Mutations in a minibinder against a Comamonas phage tail assembly chaperone-like protein

The target is a phage tail assembly chaperone-like domain-containing protein from Comamonas.

Target sequence: MTQICITVLDEHGAPVRELSGAVDQVALNLQPGSTFIEGHAAGDWWADGVWHTKPERPSPLATWDWQTHQWVTDADAEAAAAWEHVRAQRDQLLAATDWRVVRAQEQGAPLDSAWIAYRQALRDITQQPDPHNIIWPQTPAEGSE

Starting binder sequence: QRSDSAVLLLLITIFRAAQEAKGDSDKRRYYRRQFIRLVRESPGSRDPEVQAAKRRVEEFFNQ

Predicted starting complex, target first:
């Protein structure tokens, strides 16, 4: 039986899947009226007889607008994601100092005041105005352990 | 331009869709027009499977 390899396209010309095999077998897996191109996808969408490629995504939350063929972002969603990243980093930095709290408790002594201040600055990190320009507190000097 | 394999695939899918559209004259007319367009866009194919498929679909629509 005659063999074929096709790329099935959606309404935007973007690849949905590839099918290959005997033409009869491929036909069984293809809805009537489906759009396809012979061969493998060579881009992100097919239009006007050629493959097109999206430019690099400008941020993790950008979504593709098929009407304009441009990346778009939601400023509020981007800000929220940036704050979540800041919080995750803050939590890692706090966790890295937890052993000092345990040590102080086991010794029956207060945690050194420089480490108390450092941890408080970390807890307050989201009070800064811009998640893209965080001023991180510096770890206390070497003798503070 | 489409290969003989792609033309054959399109003929098979049009034929099946037209058969499934029995009792719906609007769908049948639509698929007949798709067939006519495909034949016009694929002149000169010498592949025996394509030629046989074109004849079978033509016979179906002329019943």

Every structure and effect reported here comes from a computed prediction of the interface, not from measurement.

Design 1. For the T13V variant, predicted binding to the target is better. On the binder's first helix, T13 rests against the target's A27 and L30; valine keeps both and also reaches P32. Exchanging a hydroxyl for a methyl preserves the branched shape and probably suits these nonpolar neighbours. This design becomes the current lead.

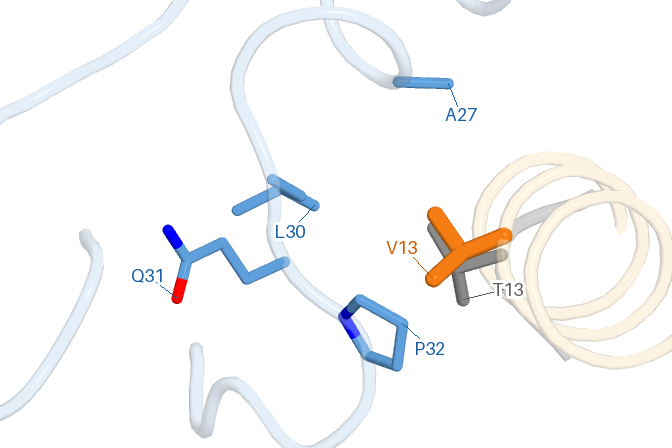
T13V beside the target's A27, L30, Q31 and P32, with the old side chain gray, the new one orange and target residues blue. Each close-up shows one of several predicted models, with close polar atoms joined by dashes; the text follows the consensus of the predictions, so the two can differ.

Design 2. The computed verdict on L9T is strongly detrimental. In the current lead, L9 of the first helix sits among the target's I4, I6, V23, V26, A27, L30 and F36, a hydrophobic pocket formed by strands and helix together. With threonine, the binder cannot be placed reliably. A shorter, polar side chain presumably underfills the pocket and brings a hydroxyl into oily surroundings. L9 stays.

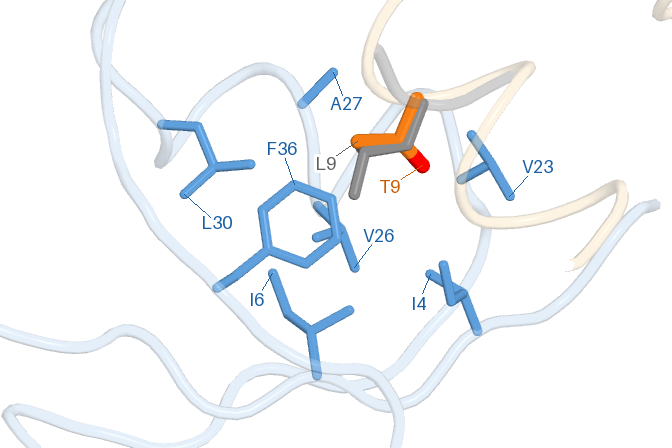
L9T laid onto the current lead's pose, among the target's I4, I6, V23, V26, A27, L30 and F36.

Design 3. If S3P is made, binding is predicted to be far poorer. S3, in the loop before the binder's first helix, hydrogen-bonds to the target's E38, whereas the variant has no dependable bound structure. Proline has neither a hydroxyl nor a backbone NH to offer a carboxylate, and it restricts the backbone, so either lost bonding or altered loop shape could be responsible. Serine is retained.

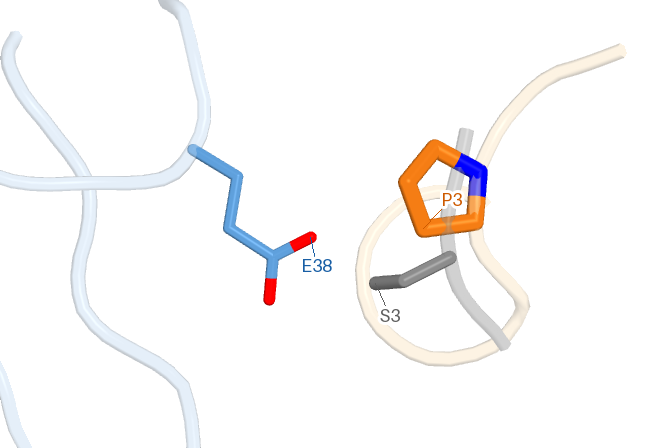
S3P near the target's E38.

Design 4. According to the prediction, the A6T, I12Y variant binds better than the current lead. Both mutations lie in the first helix. A6 only grazes the target's I4, F36 and E38, while threonine lies against F36 and hydrogen-bonds to E38, as suits a partly polar side chain. I12 touches the target's A27; the larger tyrosine spreads over M1, V23 and D24 instead. Elsewhere, binder E49 gains a hydrogen bond to the backbone of target T2, and binder S5 loses one to the backbone of target Q3. Either mutation may supply the gain, and both are carried forward.

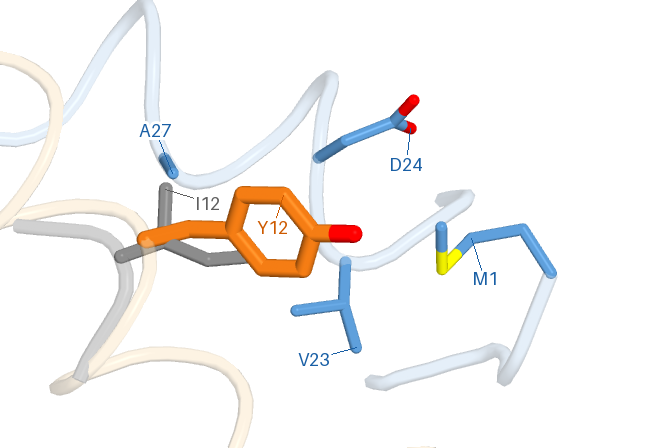
I12Y with the target's M1, V23, D24 and A27.

Design 5. For the S3A, L10N, V13A, R16E variant, modelled binding is far worse. In the current lead, S3 bonds to the target's E38, L10 covers F36, and V13 meets A27, L30 and P32. R16 leans on the target's L28 and hydrogen-bonds to the backbone of A27 and L30. The mutations remove a hydroxyl, reduce nonpolar surface and put a negative charge where arginine serves backbone acceptors. No credible complex emerges, the blame cannot be apportioned, and all are dropped.

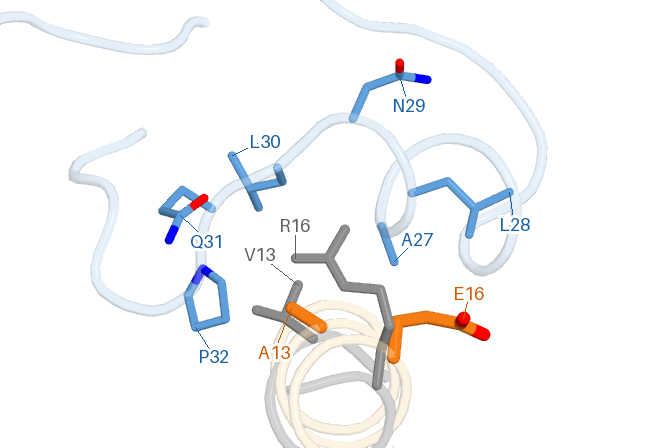
R16E and V13A with the target's A27, L28, N29, L30, Q31 and P32.

Design 6. The prediction rates V13Y as strongly detrimental. Valine fits against the target's A27, L30 and P32, but with tyrosine the binder's position becomes uncertain. The likely reason is crowding: a site that accepts threonine or valine may have no room for an aromatic ring, even though the neighbouring binder position 12 accommodates one. V13 stays.

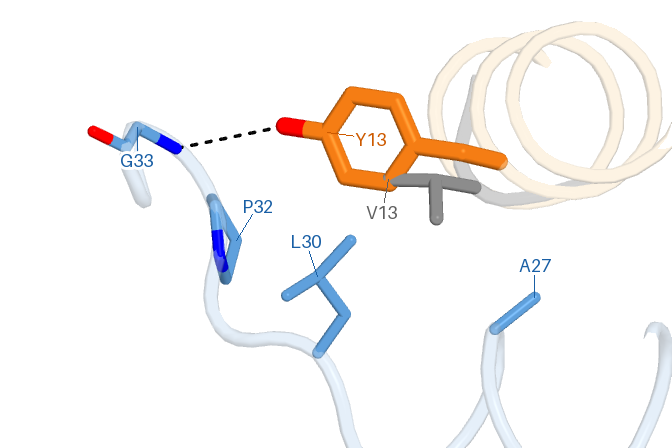
V13Y with the target's A27, L30, P32 and G33.

Design 7. With E49S, binding is expected to be poorer. From the binder's third helix, E49 forms hydrogen bonds with both the side chain and the backbone of the target's T2. Serine hardly reaches that residue. Although still polar, it seems to lack the length and the carboxylate needed to hold the target's amino terminus, and glutamate is kept.

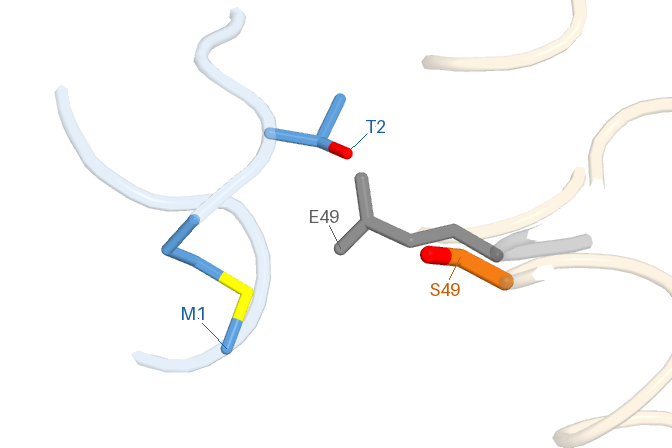
E49S beside the target's M1 and T2.

Design 8. The L9N, V13I, Y31F, E49P variant is predicted to bind far worse than the current lead. No reliable pose is found, so the new contacts are unknown. Asparagine brings a polar amide to the hydrophobic pocket that L9 fills, and proline removes E49's means of bonding to the target's T2 while possibly straining the third helix. V13I and, in the second helix, Y31F are milder changes at residues touching the target's P32. Their own effects cannot be separated here, and none of the mutations is adopted.

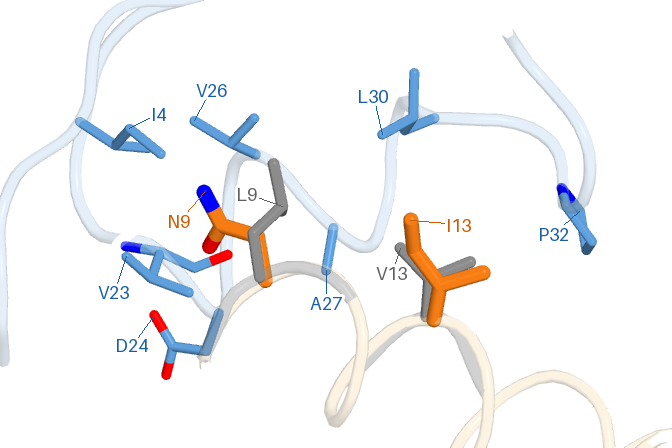
L9N and V13I laid onto the current lead's pose, with the target's I4, V23, D24, V26, A27, L30 and P32.

Design 9. For the T6N, A17Y variant, the computed interface is far worse. T6 contacts the target's F36 and bonds to E38, while A17, further along the first helix, lies against the target's P32. The variant yields no trustworthy placement. Asparagine lacks threonine's methyl group, and tyrosine may be too bulky for a spot that alanine already reaches. Either could be at fault, and the current lead stands.

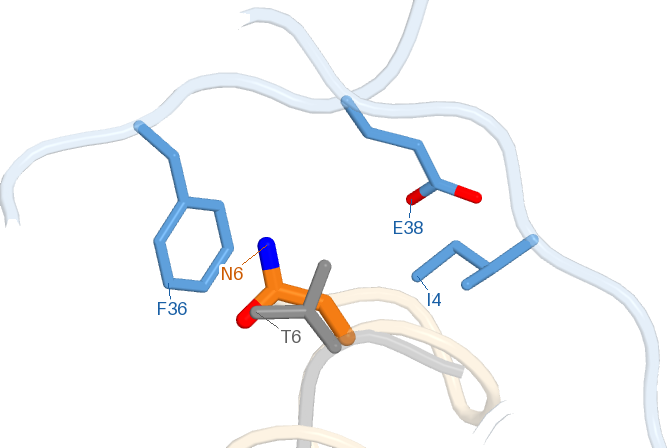
T6N with the target's I4, F36 and E38.

Design 10. The computed verdict on S5A, F15L and V39A together is beneficial. Alanine at position 5 touches the target's I4, as serine does, and may suit that nonpolar neighbour while favoring the binder's helix. Position 15 in the first helix and position 39 in the second have no lasting target contact before or after, and binder Y12 loses touch with the target's M1. The contacts do not explain the gain or single out a mutation. All three enter the current lead.

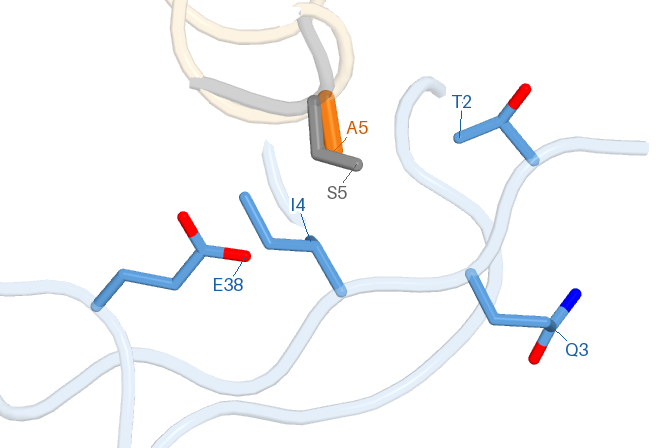
S5A with the target's T2, Q3, I4 and E38.

Design 11. If V13A is made, predicted binding is poorer. Alanine only brushes the target's A27 and gives up valine's contacts with L30 and P32. Binder R16 gains a contact with the target's L28, which does not make up the difference. Taken with the threonine and tyrosine variants, this suggests that position 13 needs a nonpolar side chain of intermediate size. Valine remains.

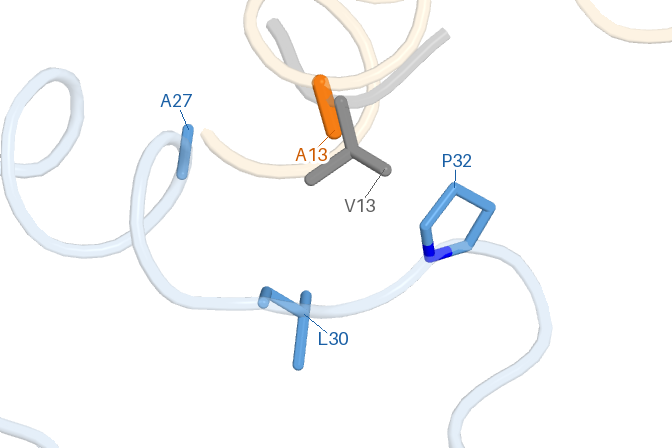
V13A with the target's A27, L30 and P32.

Design 12. According to the prediction, the A5L, L10R, Y12F variant binds worse than the current lead. Leucine at position 5 adds the target's T2 and E38 to the contact with I4, and arginine at position 10 still lies on F36. Phenylalanine at position 12 keeps the target's V23 but loses D24. Binder V13 and R16 pick up contacts with target Q31 and L28, respectively, but the hydrogen bonds from T6 to target E38 and from R16 to the target's A27 backbone disappear. The added packing may not repay the lost polar pairings. The set is discarded without a clear culprit.

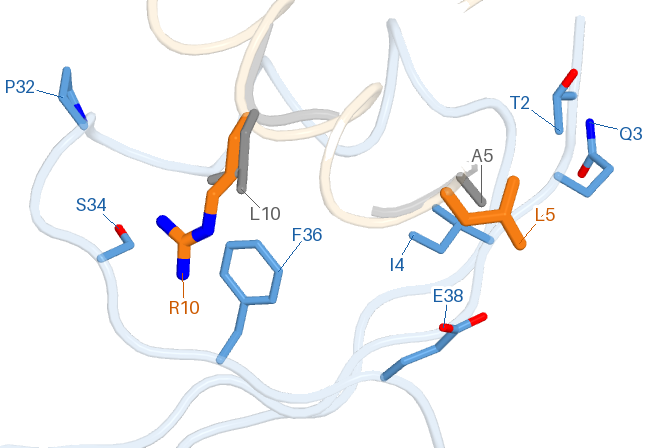
A5L and L10R with the target's T2, Q3, I4, P32, S34, F36 and E38.

Design 13. For the S3N, L10K, E49D variant, predicted binding is far worse. Asparagine at position 3 loses serine's bond to the target's E38. Lysine at position 10 still touches F36, but brings a charge near that ring. Aspartate at position 49, shorter than glutamate, keeps a hydrogen bond to the target's T2 but loses the one to its backbone. Binder V13 also parts from the target's P32. These losses may add up, and the current lead is unchanged.

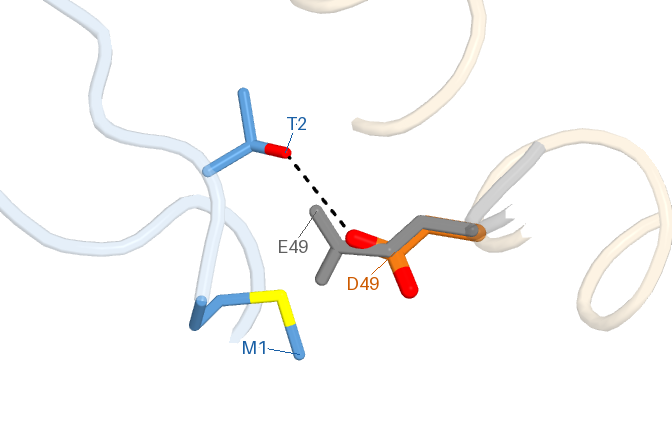
E49D beside the target's M1 and T2.

Design 14. The prediction rates S25P, I36L and E59A together as essentially inconsequential. Positions 25 and 36 belong to the binder's second helix and position 59 to its third. None engages the target steadily with either side chain, which probably explains why even a proline and a lost charge are tolerated. The mutations are not carried forward.

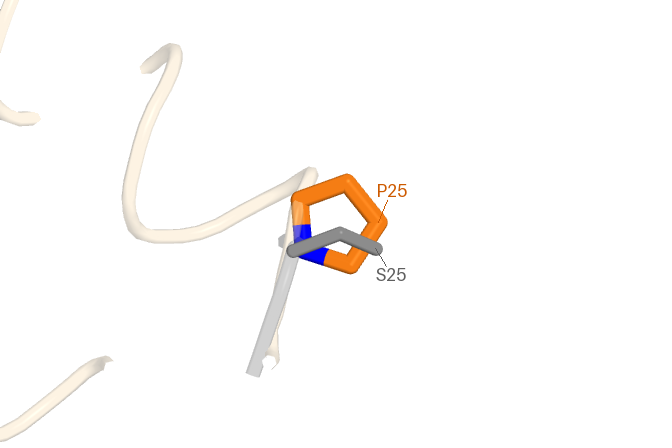
S25P, with no target residue near enough to be drawn.

Design 15. With S3N, L10M and E49H, binding is expected to be far poorer. Here asparagine at position 3 does bond to the target's E38, and methionine at position 10 maintains the contact with F36. Histidine at position 49, however, scarcely meets the target's T2, and binder V13 again loses the target's P32. The lost bonds to T2 recall E49S, though the other mutations may share responsibility. Keeping the E38 bond is evidently not enough, and the design is set aside.

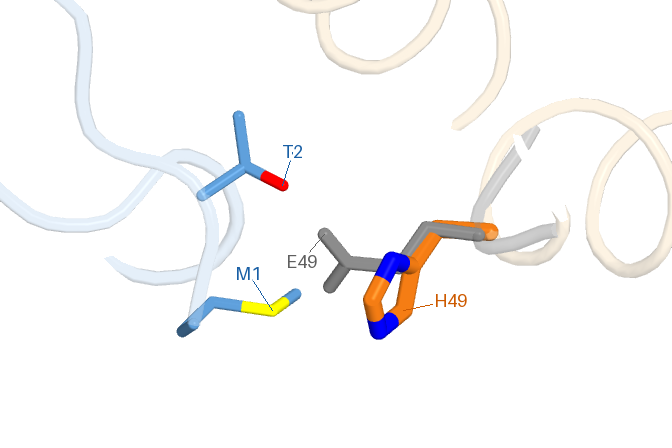
E49H beside the target's M1 and T2.

Design 16. The Y12I, V13A, E49D variant is modelled as binding far worse than the current lead. Isoleucine at position 12 touches the target's A27 in place of V23 and D24. Alanine at position 13 has no lasting contact, and aspartate at position 49 only skims the target's T2. Binder Y31 also loses the target's P32. V13A is unfavorable alone, and shortening two more side chains probably deepens the loss. None is kept.

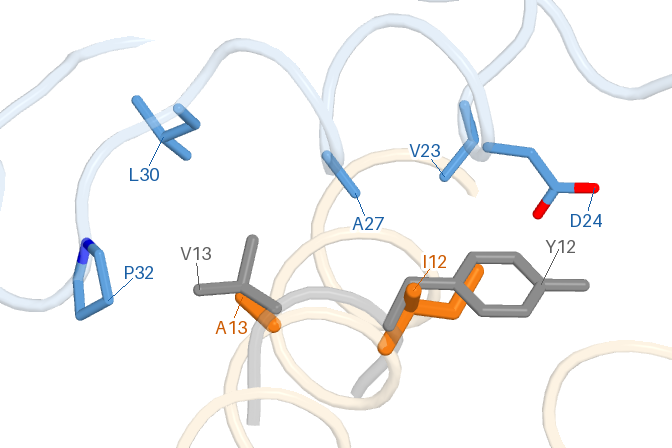
Y12I and V13A with the target's V23, D24, A27, L30 and P32.

Design 17. For the L9F, E49M variant, the predicted interface is far worse, and no convincing bound arrangement is found. Phenylalanine is hydrophobic like L9, but its broad, rigid ring may not fit the pocket between the target's strands and helix. Methionine has roughly the reach of E49 without the carboxylate that bonds to the target's T2. Either mutation could account for the result, so the current lead keeps both original residues.

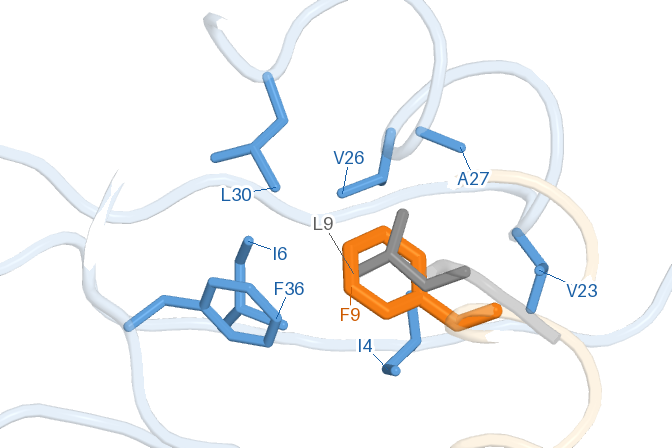
L9F among the target's I4, I6, V23, V26, A27, L30 and F36.

Design 18. The computed verdict on P43R, G44R, S45T and A53L together is beneficial. Positions 43 to 45 lie in the loop between the binder's second and third helices, and position 53 is in the third helix. None has a persistent target contact before or after, and binder L8 loses the target's V23. The contacts therefore offer no explanation, although an effect on the binder's own fold or overall charge is conceivable. All four mutations join the current lead.

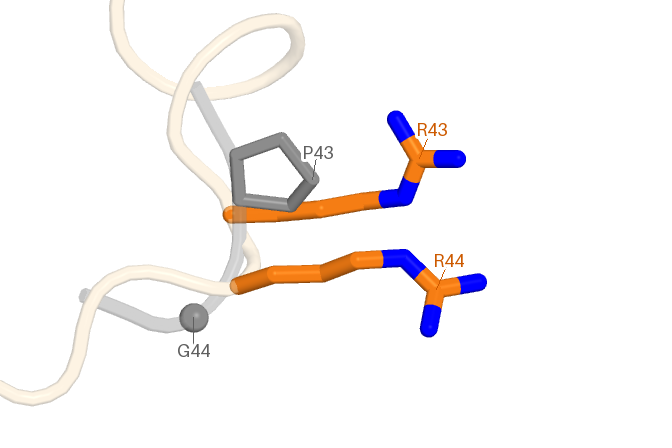
P43R and G44R, with no target residue near enough to be drawn.

Design 19. If L9I, Y12F and R16G are made, predicted binding is poorer. Isoleucine at position 9, which branches nearer the backbone than leucine, keeps the target's I4, V23, A27 and F36 but loses I6, V26 and L30. Phenylalanine matches the contacts that Y12 now makes with the target's V23, D24 and A27. Glycine forfeits R16's hydrogen bonds to the backbone of target A27, L28 and L30, and binder L8 shifts from target T2 to V23. A less completely filled pocket and the missing arginine are plausible causes, though neither is isolated. The mutations are dropped.

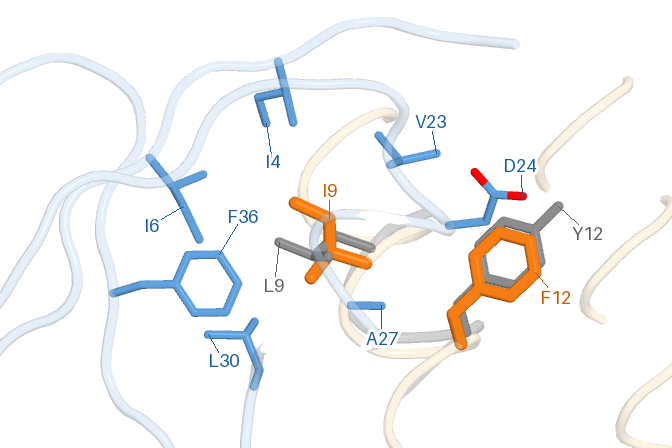
L9I and Y12F with the target's I4, I6, V23, D24, A27, L30 and F36.

The best design overall is design 18, which carries S5A, A6T, I12Y, T13V, F15L, V39A, P43R, G44R, S45T and A53L. Its interface is modelled with confidence, and it is predicted to bind far better than the starting binder.

Final binder sequence: QRSDATVLLLLYVILRAAQEAKGDSDKRRYYRRQFIRLARESRRTRDPEVQALKRRVEEFFNQ

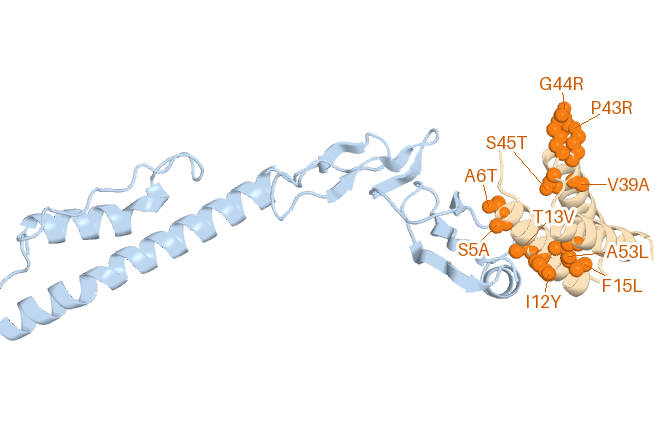
The whole final complex, with the target pale blue, the binder pale orange and side chains that differ from the start as orange spheres.

The predictions favor a binder whose first helix presents closely fitted nonpolar side chains. Leucine at position 9 fills the pocket of target I4, I6, V23, V26, A27, L30 and F36, and valine at position 13 meets target A27, L30 and P32. Around them, the favored design places alanine at 5 against target I4, leucine at 10 on F36, tyrosine at 12 across V23, D24 and A27, and both alanine at 17 and tyrosine at 31 against P32. These surrounding preferences are less certain, because the positions change only alongside others.

At the edges, the predictions favor hydrogen-bonding partners of suitable reach: serine at 3 and threonine at 6 for the target's E38, arginine at 16 for the backbone of target A27, L28 and L30, and glutamate at 49 for target T2. Single mutations argue for avoiding proline at 3, a small polar residue at 9, either alanine or a large ring at 13, and a short side chain such as serine at 49. Combined mutations also suggest caution with any other replacement of L9 or E49, and with removing R16.